# A nanobody against a DUF3168 domain-containing protein

The target is a DUF3168 domain-containing protein from Coriobacteriales.

Target sequence: MDAERACVDYLNACCVGAPAYYDVPDPRPSTLVVVERTGGGAGEGPTSRPVLDIQCWAGSRRDAALLAQSVGDALADMPGAVENVAHASVASTFRDRDLESGSPRYHLVCELYANE

Starting nanobody: QVQLVESGGGLVQAGDSLRLSCAASGRTFDIDAVAWFRQAPGKEREFVAAIHWLFESPYYADSVRGRFTISKDNAKNTVNLRMNSLKSEDTAIYYCAARLLSRRGLASLEGSYDYWGQGTQVTVSS

The predicted pose of the binder on its target:
Amino acid sequence: MDAERACVDYLNACCVGAPAYYDVPDPRPSTLVVVERTGGGAGEGPTSRPVLDIQCWAGSRRDAALLAQSVGDALADMPGAVENVAHASVASTFRDRDLESGSPRYHLVCELYANE
Amino acid sequence: QVQLVESGGGLVQAGDSLRLSCAASGRTFDIDAVAWFRQAPGKEREFVAAIHWLFESPYYADSVRGRFTISKDNAKNTVNLRMNSLKSEDTAIYYCAARLLSRRGLASLEGSYDYWGQGTQVTVSS
Repeated sequence: MDAERACVDYLNACCVGAPAYYDVPDPRPSTLVVVERTGGGAGEGPTSRPVLDIQCWAGSRRDAALLAQSVGDALADMPGAVENVAHASVASTFRDRDLESGSPRYHLVCELYANE
Repeated sequence: QVQLVESGGGLVQAGDSLRLSCAASGRTFDIDAVAWFRQAPGKEREFVAAIHWLFESPYYADSVRGRFTISKDNAKNTVNLRMNSLKSEDTAIYYCAARLLSRRGLASLEGSYDYWGQGTQVTVSS
């Protein structure tokens, strides 16, 4: 399973508050969700544990936090909605500011248990 | 509690445009998203489009993408559906529905929506 694509498709289908991408458009929208696989090996057997960094960008810290809450709530329901995802959990949430643009963002680190 | 009232339906010819409105009242601060669904005679109700209440980001069914536009008028707490290039297969009763912050789910599923309007008829003649 392509975990990034599956997550992007799912988040867009939930109408979480901003479009989700794994390939960020140029120019970047001011409000968007970016999904990147940052870890997780193939595991043993047919299952894998992809780790996703899900970045919630907005024009203010408050809006980024609200978007992150909406995204996090949607991710909790992903196993019930996406075939081949057995579990999903948000392992951590943190914020930063993009050094180049100064734009605020929140990160959700999401671990999936997927059948590949 | 949220109340939803649809308006703007009517009889039009194929190729015409029509604008539907969904006026929301009551506890509108509880709304997470508003969607339009439609039901043609003899068919199950199907998803048309949704808009996120706060961020106003739209999501469309493939059958209407590019022809329909969903938008929100914040001053009136109204969600509009502008339907361009109408076809006979767009004939249906159109319902608006509200998804609450406490519910969340796929925008295309009826079960994601807690409050529904009574519907407005759209008829597209050839």

Structures and outcomes alike are computed here: predicted interfaces, not measured affinities, decide how each variant is judged.

## Trial 1: His52 to Leu, Phe55 to Ser, Leu106 to Tyr

Model output for His52 to Leu, Phe55 to Ser and Leu106 to Tyr together: binding to the target is badly impaired. Residues are numbered sequentially along each chain. In the starting design, His52 and Phe55 sit in CDR2, the binder's second loop. His52 lies against the target's Cys15, Val16 and Gly17, and its side chain hydrogen-bonds to the backbone of Val16. Phe55 covers the target's Gly17, Asp63 and Leu67. In CDR3, Leu106 nestles against Tyr10, Ala13 and Ala81. With all three changed, the model no longer settles on a trustworthy pose. Leucine cannot make histidine's side-chain hydrogen bond, and serine is far smaller than phenylalanine, which may explain the loss, but the trial cannot divide the blame. The starting design remains the running best.

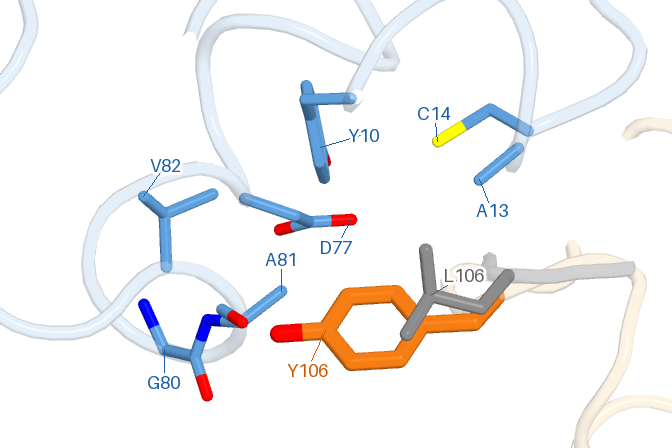
Close-up of Leu106 to Tyr laid onto the earlier design's pose, old side chain gray and new one orange, with the target's Tyr10, Ala13, Asp77 and Ala81 in blue. Here and below, any dashes link polar atoms that lie close in one sampled model; only those that persist from model to model count as bonds in the text.

## Trial 2: Ser57 to Asp

Against the running best, the Ser57 to Asp variant is predicted to win on affinity. Ser57, also in CDR2, touches the target's Gly17. Asp57 keeps that contact and extends it to Ala18. The likely reason is modest: a slightly larger side chain covers a little more of this loop. The mutation is carried forward.

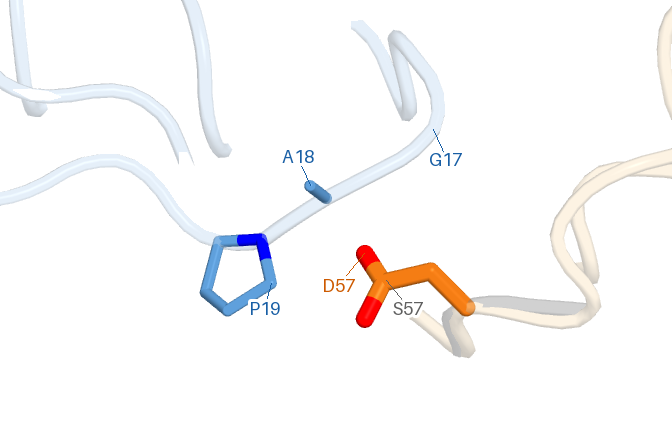
Close-up of Ser57 to Asp, with the target's Gly17, Ala18 and Pro19.

## Trial 3: Gly105 to Phe, Leu106 to Arg, Leu109 to Glu

For Gly105 to Phe, Leu106 to Arg and Leu109 to Glu, all in CDR3, the model expects binding to rise. Gly105 has only marginal contact with the target's Cys14 and Asp77. Phe105 lies against Cys14, Asp73, Ala74 and Asp77, and its backbone hydrogen-bonds to Asp77. Leu106 gives up its contacts with Ala13 and Ala81 on becoming arginine, but Arg106 stays against Tyr10 and its side chain hydrogen-bonds to the backbone of Ala81. Residue 109 has no steady target contact before or after. The gain plausibly comes from the aromatic surface that glycine lacks, though the three mutations are not separated. All three are carried forward.

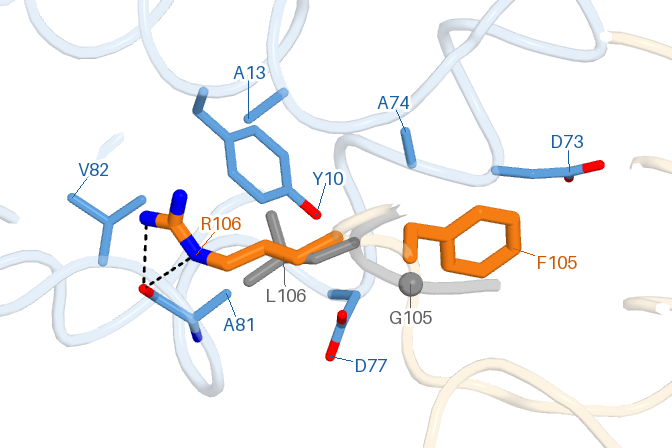
Close-up of Leu106 to Arg and Gly105 to Phe, with the target's Tyr10, Asp73, Asp77 and Ala81.

## Trial 4: Phe29 to Asp

Applied to this binder, Phe29 to Asp is predicted to be neutral for binding the target. The residue sits in CDR1, and neither phenylalanine nor aspartate makes steady contact with the target. With nothing there to gain or lose, a flat result is unsurprising. The running best keeps Phe29.

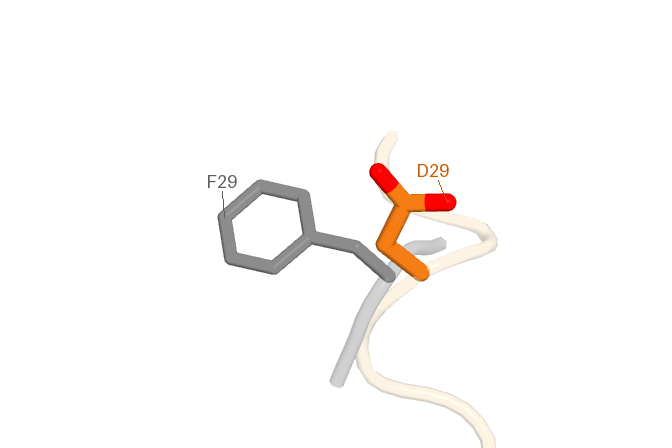
Close-up of Phe29 to Asp, with no target residue close enough to be drawn.

## Trial 5: Phe29 to Asp, Leu54 to Tyr, Ser102 to Arg

Shown here is the binder carrying Phe29 to Asp, Leu54 to Tyr and Ser102 to Arg, which is predicted to outperform the running best in binding the target. Asp29 still touches nothing steadily. In CDR2, Leu54 rests on the target's Leu66; Tyr54 keeps that contact, adds Asp63 and hydrogen-bonds to it. In CDR3, Ser102 has no steady contact, whereas Arg102 forms a salt bridge with Asp73. Polar and charged partners for two target acids probably drive the gain. Phe29 to Asp alone looks neutral, so the credit more likely belongs to the other two, whose shares remain unknown. All three mutations are carried forward.

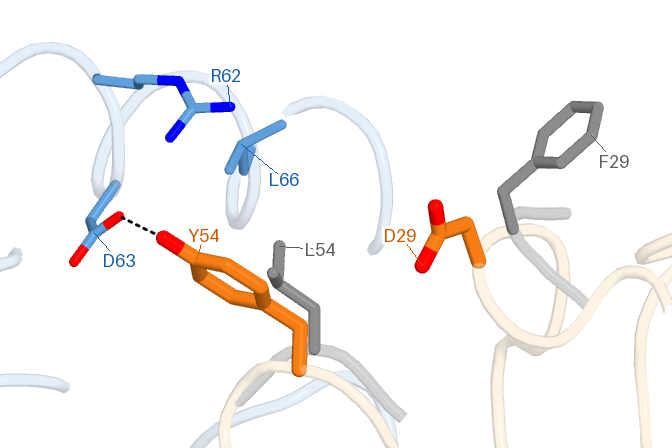
Close-up of Leu54 to Tyr and Phe29 to Asp, with the target's Arg62, Asp63 and Leu66.

## Trial 6: Tyr54 to His, Arg103 to Trp, Phe105 to Ser

Model output for Tyr54 to His, Arg103 to Trp and Phe105 to Ser: impaired binding to the target. His54 keeps the hydrogen bond to Asp63 and the contact with Leu66. Trp103 gains a firmer hold on Asp77, which Arg103 only grazes. Ser105, however, keeps only marginal contacts, without the backbone hydrogen bond to Asp77. Elsewhere, Arg102 loses its salt bridge with Asp73, and Arg106 loses its packing against Ala81. Serine's small size may be part of the problem, but the mutations come as a set. The running best stands.

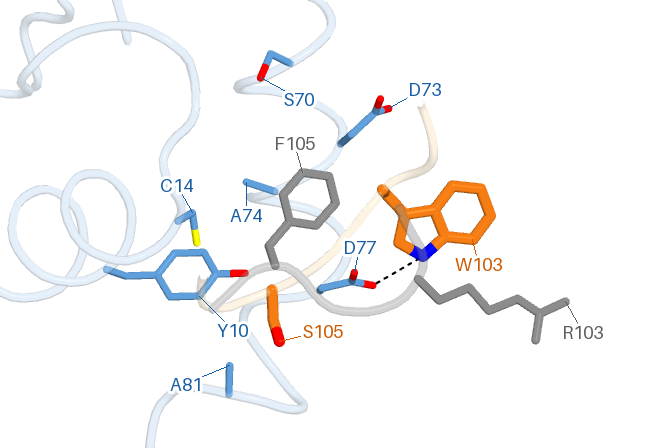
Close-up of Phe105 to Ser and Arg103 to Trp, with the target's Cys14, Asp73, Ala74 and Asp77.

## Trial 7: His52 to Arg, Arg99 to Lys, Phe105 to Pro

Against the running best, the variant with His52 to Arg, Arg99 to Lys and Phe105 to Pro is predicted to lose on affinity by a wide margin. Before the change, Arg99 in CDR3 hydrogen-bonds through its side chain to the backbones of Cys14 and Cys15, while His52 and Phe105 make the contacts already described. Afterwards there is no reliable pose to read. Proline lacks both phenylalanine's aromatic ring and a backbone N–H, a plausible handicap at position 105. The running best is unchanged.

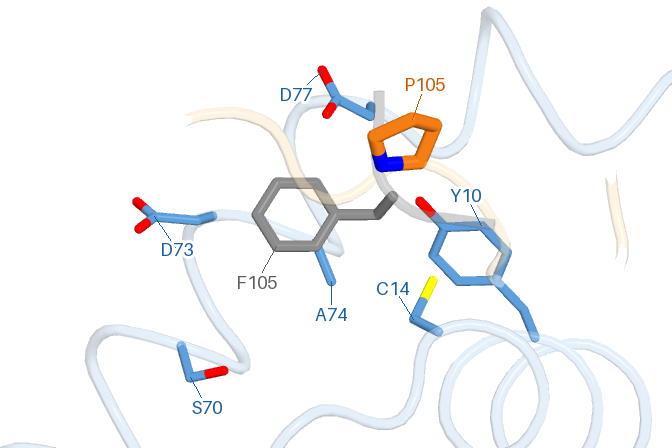
Close-up of Phe105 to Pro, with the target's Cys14, Asp73, Ala74 and Asp77.

## Trial 8: Tyr59 to Phe, Arg103 to Lys, Ala107 to Glu

For Tyr59 to Phe, Arg103 to Lys and Ala107 to Glu, the model expects binding to fall steeply. Tyr59, in CDR2, lies against the target's Asn12 and Ala13. Ala107, in CDR3, pairs backbone to backbone with Ala13. The variant yields no dependable pose. Glutamate is bulkier than alanine and charged, so it may fit poorly at this close approach. None of the three is kept.

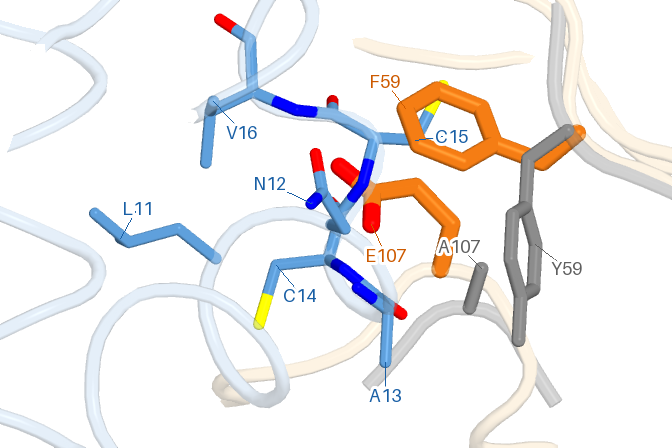
Close-up of Tyr59 to Phe and Ala107 to Glu laid onto the earlier design's pose, with the target's Asn12, Ala13 and Cys14.

## Trial 9: Ala33 to Pro, Phe55 to Thr, Phe105 to Leu

Applied to this binder, Ala33 to Pro, Phe55 to Thr and Phe105 to Leu are together predicted to be strongly detrimental to binding the target. Ala33, in CDR1, just reaches Cys15. Phe55 now covers more than it did at the start: Gly17, Thr31, Asp63, Leu66 and Leu67. The model loses confidence in the pose, perhaps because both aromatic anchors are gone at once. The running best holds its place.

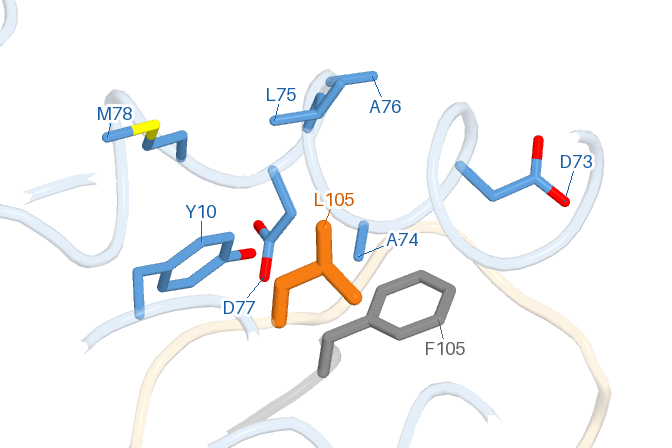
Close-up of Phe105 to Leu laid onto the earlier design's pose, with the target's Tyr10, Asp73, Ala74 and Asp77.

## Trial 10: Arg99 to Val, Arg104 to Tyr, Phe105 to Asn

Shown here is the binder carrying Arg99 to Val, Arg104 to Tyr and Phe105 to Asn, which is predicted to underperform the running best by a wide margin. Arg104 bridges to Asp73 in the starting design but only brushes Asp77 in the running best. No convincing pose survives the mutations. Valine cannot replace Arg99's side-chain hydrogen bonds, a likely contributor. The running best carries on.

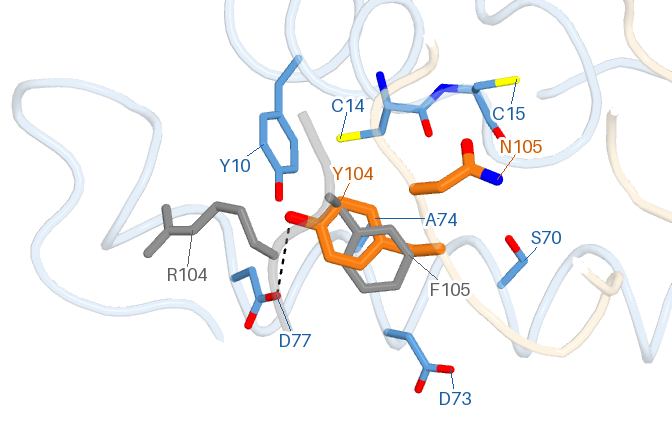
Close-up of Phe105 to Asn and Arg104 to Tyr, with the target's Cys14, Asp73, Ala74 and Asp77.

## Trial 11: Tyr59 to Phe, Arg104 to Lys, Ala107 to Pro

Model output for Tyr59 to Phe, Arg104 to Lys and Ala107 to Pro: severely impaired binding to the target. Again the pose is unreliable. Proline has no backbone N–H to offer, which may disturb the pairing between residue 107 and the target's Ala13. The combination is dropped.

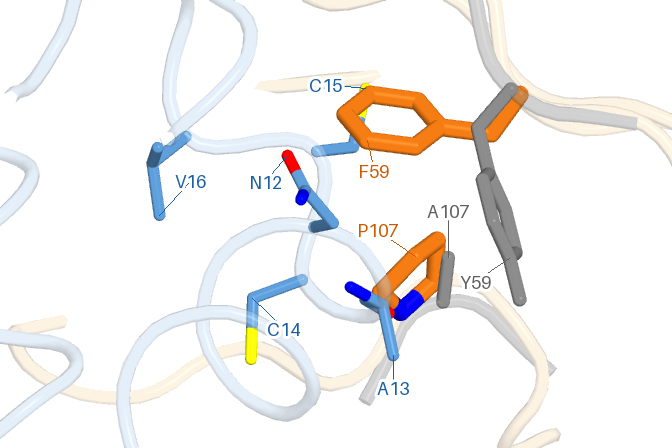
Close-up of Tyr59 to Phe and Ala107 to Pro laid onto the earlier design's pose, with the target's Asn12, Ala13 and Cys14.

## Trial 12: Phe55 to Lys, Arg104 to Tyr, Phe105 to Tyr

Against the running best, the variant with Phe55 to Lys, Arg104 to Tyr and Phe105 to Tyr is predicted to lose heavily on affinity. The interface cannot be placed with confidence. Lysine is a doubtful substitute for an aromatic ring beside Leu66 and Leu67. Tyrosine at 105 stays aromatic, so its own effect is unclear. The running best remains.

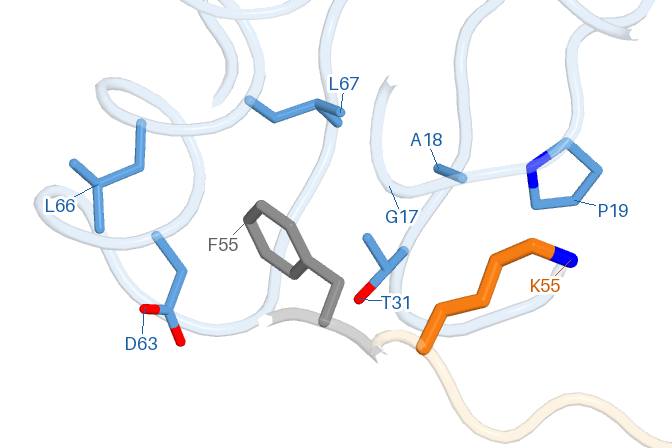
Close-up of Phe55 to Lys, with the target's Gly17, Asp63, Leu66 and Leu67.

## Trial 13: Arg103 to Met

For Arg103 to Met, the model expects binding to fall sharply. This is a single mutation, yet Arg103 only skims Asp77, and the variant has no pose worth interpreting. Losing a positive charge near target acids may hurt, but the contacts do not explain so large a drop. Arg103 stays.

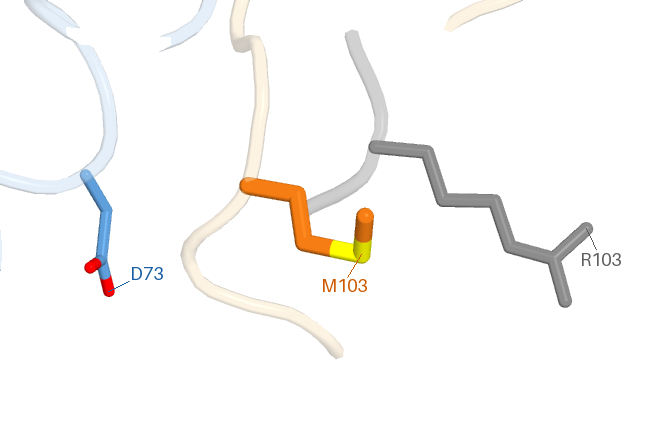
Close-up of Arg103 to Met laid onto the earlier design's pose, with the target's Asp73.

## Trial 14: Tyr54 to Trp, Phe55 to Met, Asp57 to Ile

Applied to this binder, Tyr54 to Trp, Phe55 to Met and Asp57 to Ile are predicted to be highly detrimental to binding the target. Here the contacts can be followed. Trp54 loses both Asp63 and Leu66, Met55 keeps only Gly17 and Asp63, and Ile57 keeps Gly17 but not Ala18. The shrinking CDR2 contact fits the result, with no single culprit. All three are set aside.

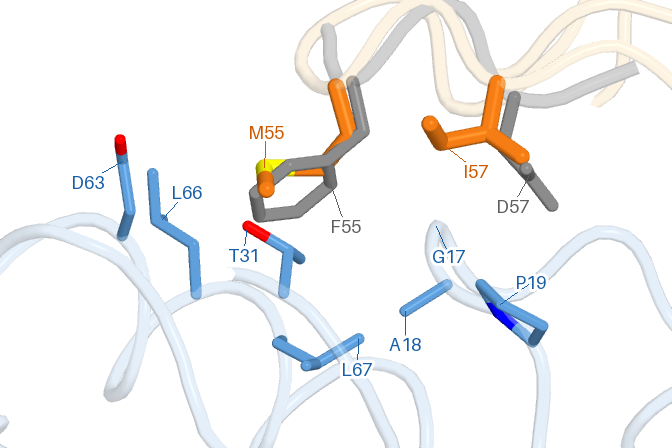
Close-up of Phe55 to Met and Asp57 to Ile, with the target's Gly17, Ala18, Asp63 and Leu67.

## Trial 15: Phe55 to Thr, Tyr59 to Glu, Phe105 to His

Shown here is the binder carrying Phe55 to Thr, Tyr59 to Glu and Phe105 to His, which is predicted to fall far short of the running best in binding the target. The model finds no secure pose. Three aromatic residues give way to more polar ones, a plausible reason for the collapse. The running best is untouched.

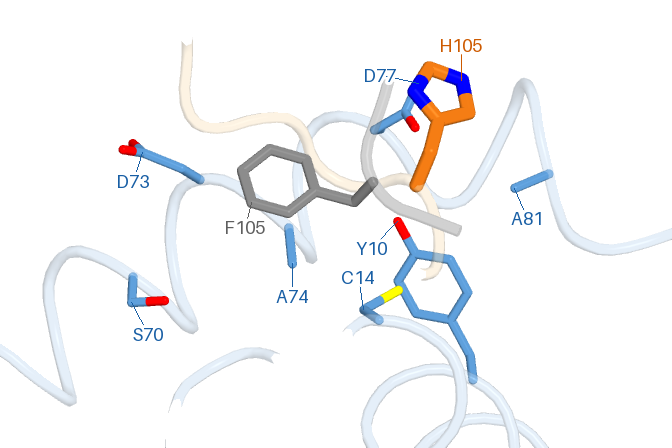
Close-up of Phe105 to His laid onto the earlier design's pose, with the target's Cys14, Asp73, Ala74 and Asp77.

## Trial 16: Arg106 to Ala

Model output for Arg106 to Ala: drastically impaired binding to the target. Arg106 lies along Tyr10 and Ala81 and hydrogen-bonds through its side chain to Ala81's backbone. Alanine is too short and nonpolar to do the same, and confidence in the pose disappears. As the only mutation, it points directly at this arginine, which is retained.

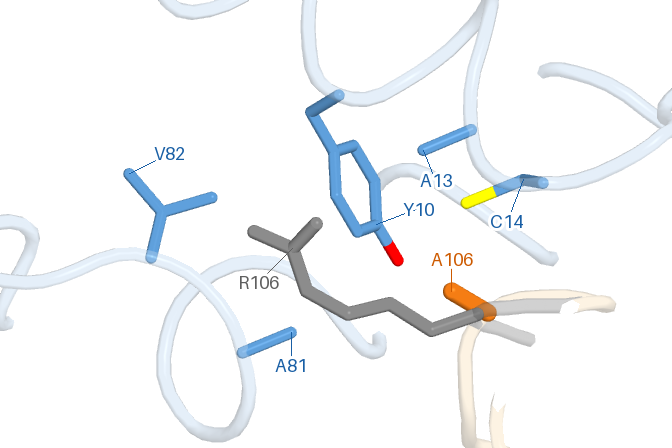
Close-up of Arg106 to Ala laid onto the earlier design's pose, with the target's Tyr10, Ala13 and Ala81.

## Trial 17: Tyr54 to Asn, Tyr59 to Phe, Arg103 to Phe

Against the running best, the variant with Tyr54 to Asn, Tyr59 to Phe and Arg103 to Phe is predicted to lose badly on affinity. Phe59 keeps Asn12 and Ala13, and Phe103 still only grazes Asp77. Asn54, though, has no steady contact, and Arg102 loses its salt bridge with Asp73. A new hydrogen bond from Arg104's backbone to Asp77 does not compensate. Asparagine's smaller, non-aromatic side chain may explain the gap at 54. The running best is kept.

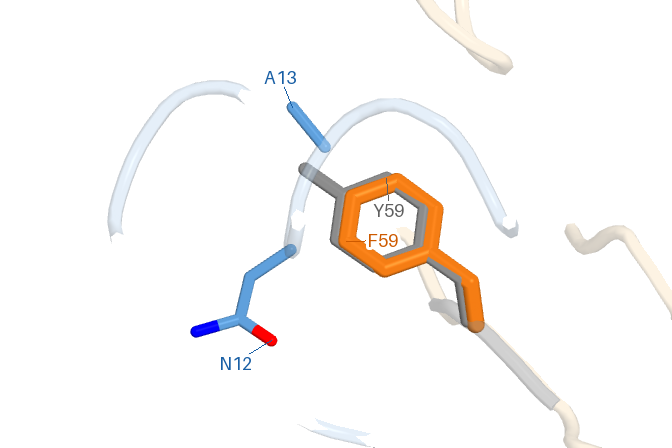
Close-up of Tyr59 to Phe, with the target's Asn12 and Ala13.

## Trial 18: Phe105 to Leu

For Phe105 to Leu, the model expects binding to fall. Leu105 only grazes Cys14 and Asp77; the contacts with Asp73 and Ala74 and the backbone hydrogen bond to Asp77 are gone. Leucine is greasy but not aromatic, so the ring itself probably matters. This mutation is not carried forward.

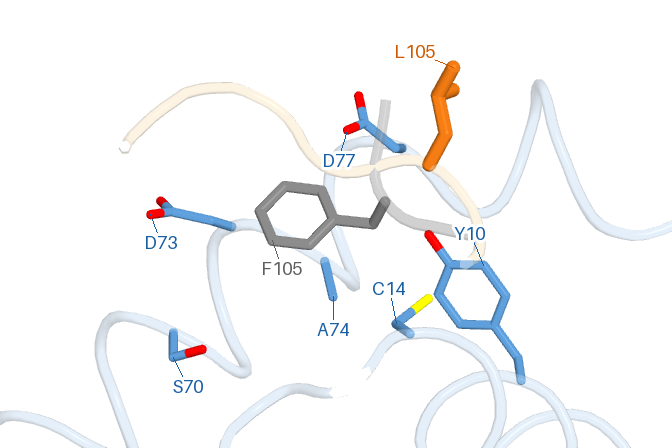
Close-up of Phe105 to Leu, with the target's Cys14, Asp73, Ala74 and Asp77.

## The overall best

The overall best is the design from trial 5, predicted to bind far better than the start. It carries Phe29 to Asp, Leu54 to Tyr, Ser57 to Asp, Ser102 to Arg, Gly105 to Phe, Leu106 to Arg and Leu109 to Glu.

Final design: QVQLVESGGGLVQAGDSLRLSCAASGRTDDIDAVAWFRQAPGKEREFVAAIHWYFEDPYYADSVRGRFTISKDNAKNTVNLRMNSLKSEDTAIYYCAARLLRRRFRASEEGSYDYWGQGTQVTVSS

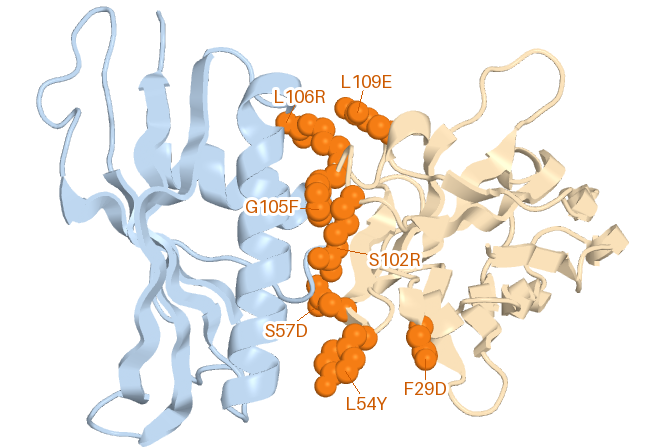
The whole final complex, target pale blue and binder pale orange, with the side chains that differ from the start as orange spheres.

## What this target wants from a binder

The predictions favor aromatic side chains at two places: Phe105 against Cys14, Asp73 and Ala74, and Phe55 across Gly17, Leu66 and Leu67. Leucine at 105 is worse on its own; every replacement tried at 55 fails, but always in company.

They also favor partners for the target's acids and exposed backbone. Tyr54 serves Asp63, and Arg102 serves Asp73. Arg106 reaches Ala81's backbone, and cutting it to alanine alone is very costly. Arg103 also deserves protection, although its contacts do not show why.

His52, Arg99 and Ala107 are best left alone, with less certainty, since their replacements fail only in groups. Tyr59 is similar, though phenylalanine can preserve its contacts. Asp57 offers a small, useful extension onto Ala18.

What to avoid, then, is trimming the aromatic anchors, removing the arginines at 103 and 106, or crowding residue 107 where it pairs with the target. Position 29, out of contact, appears free to vary, at least between phenylalanine and aspartate.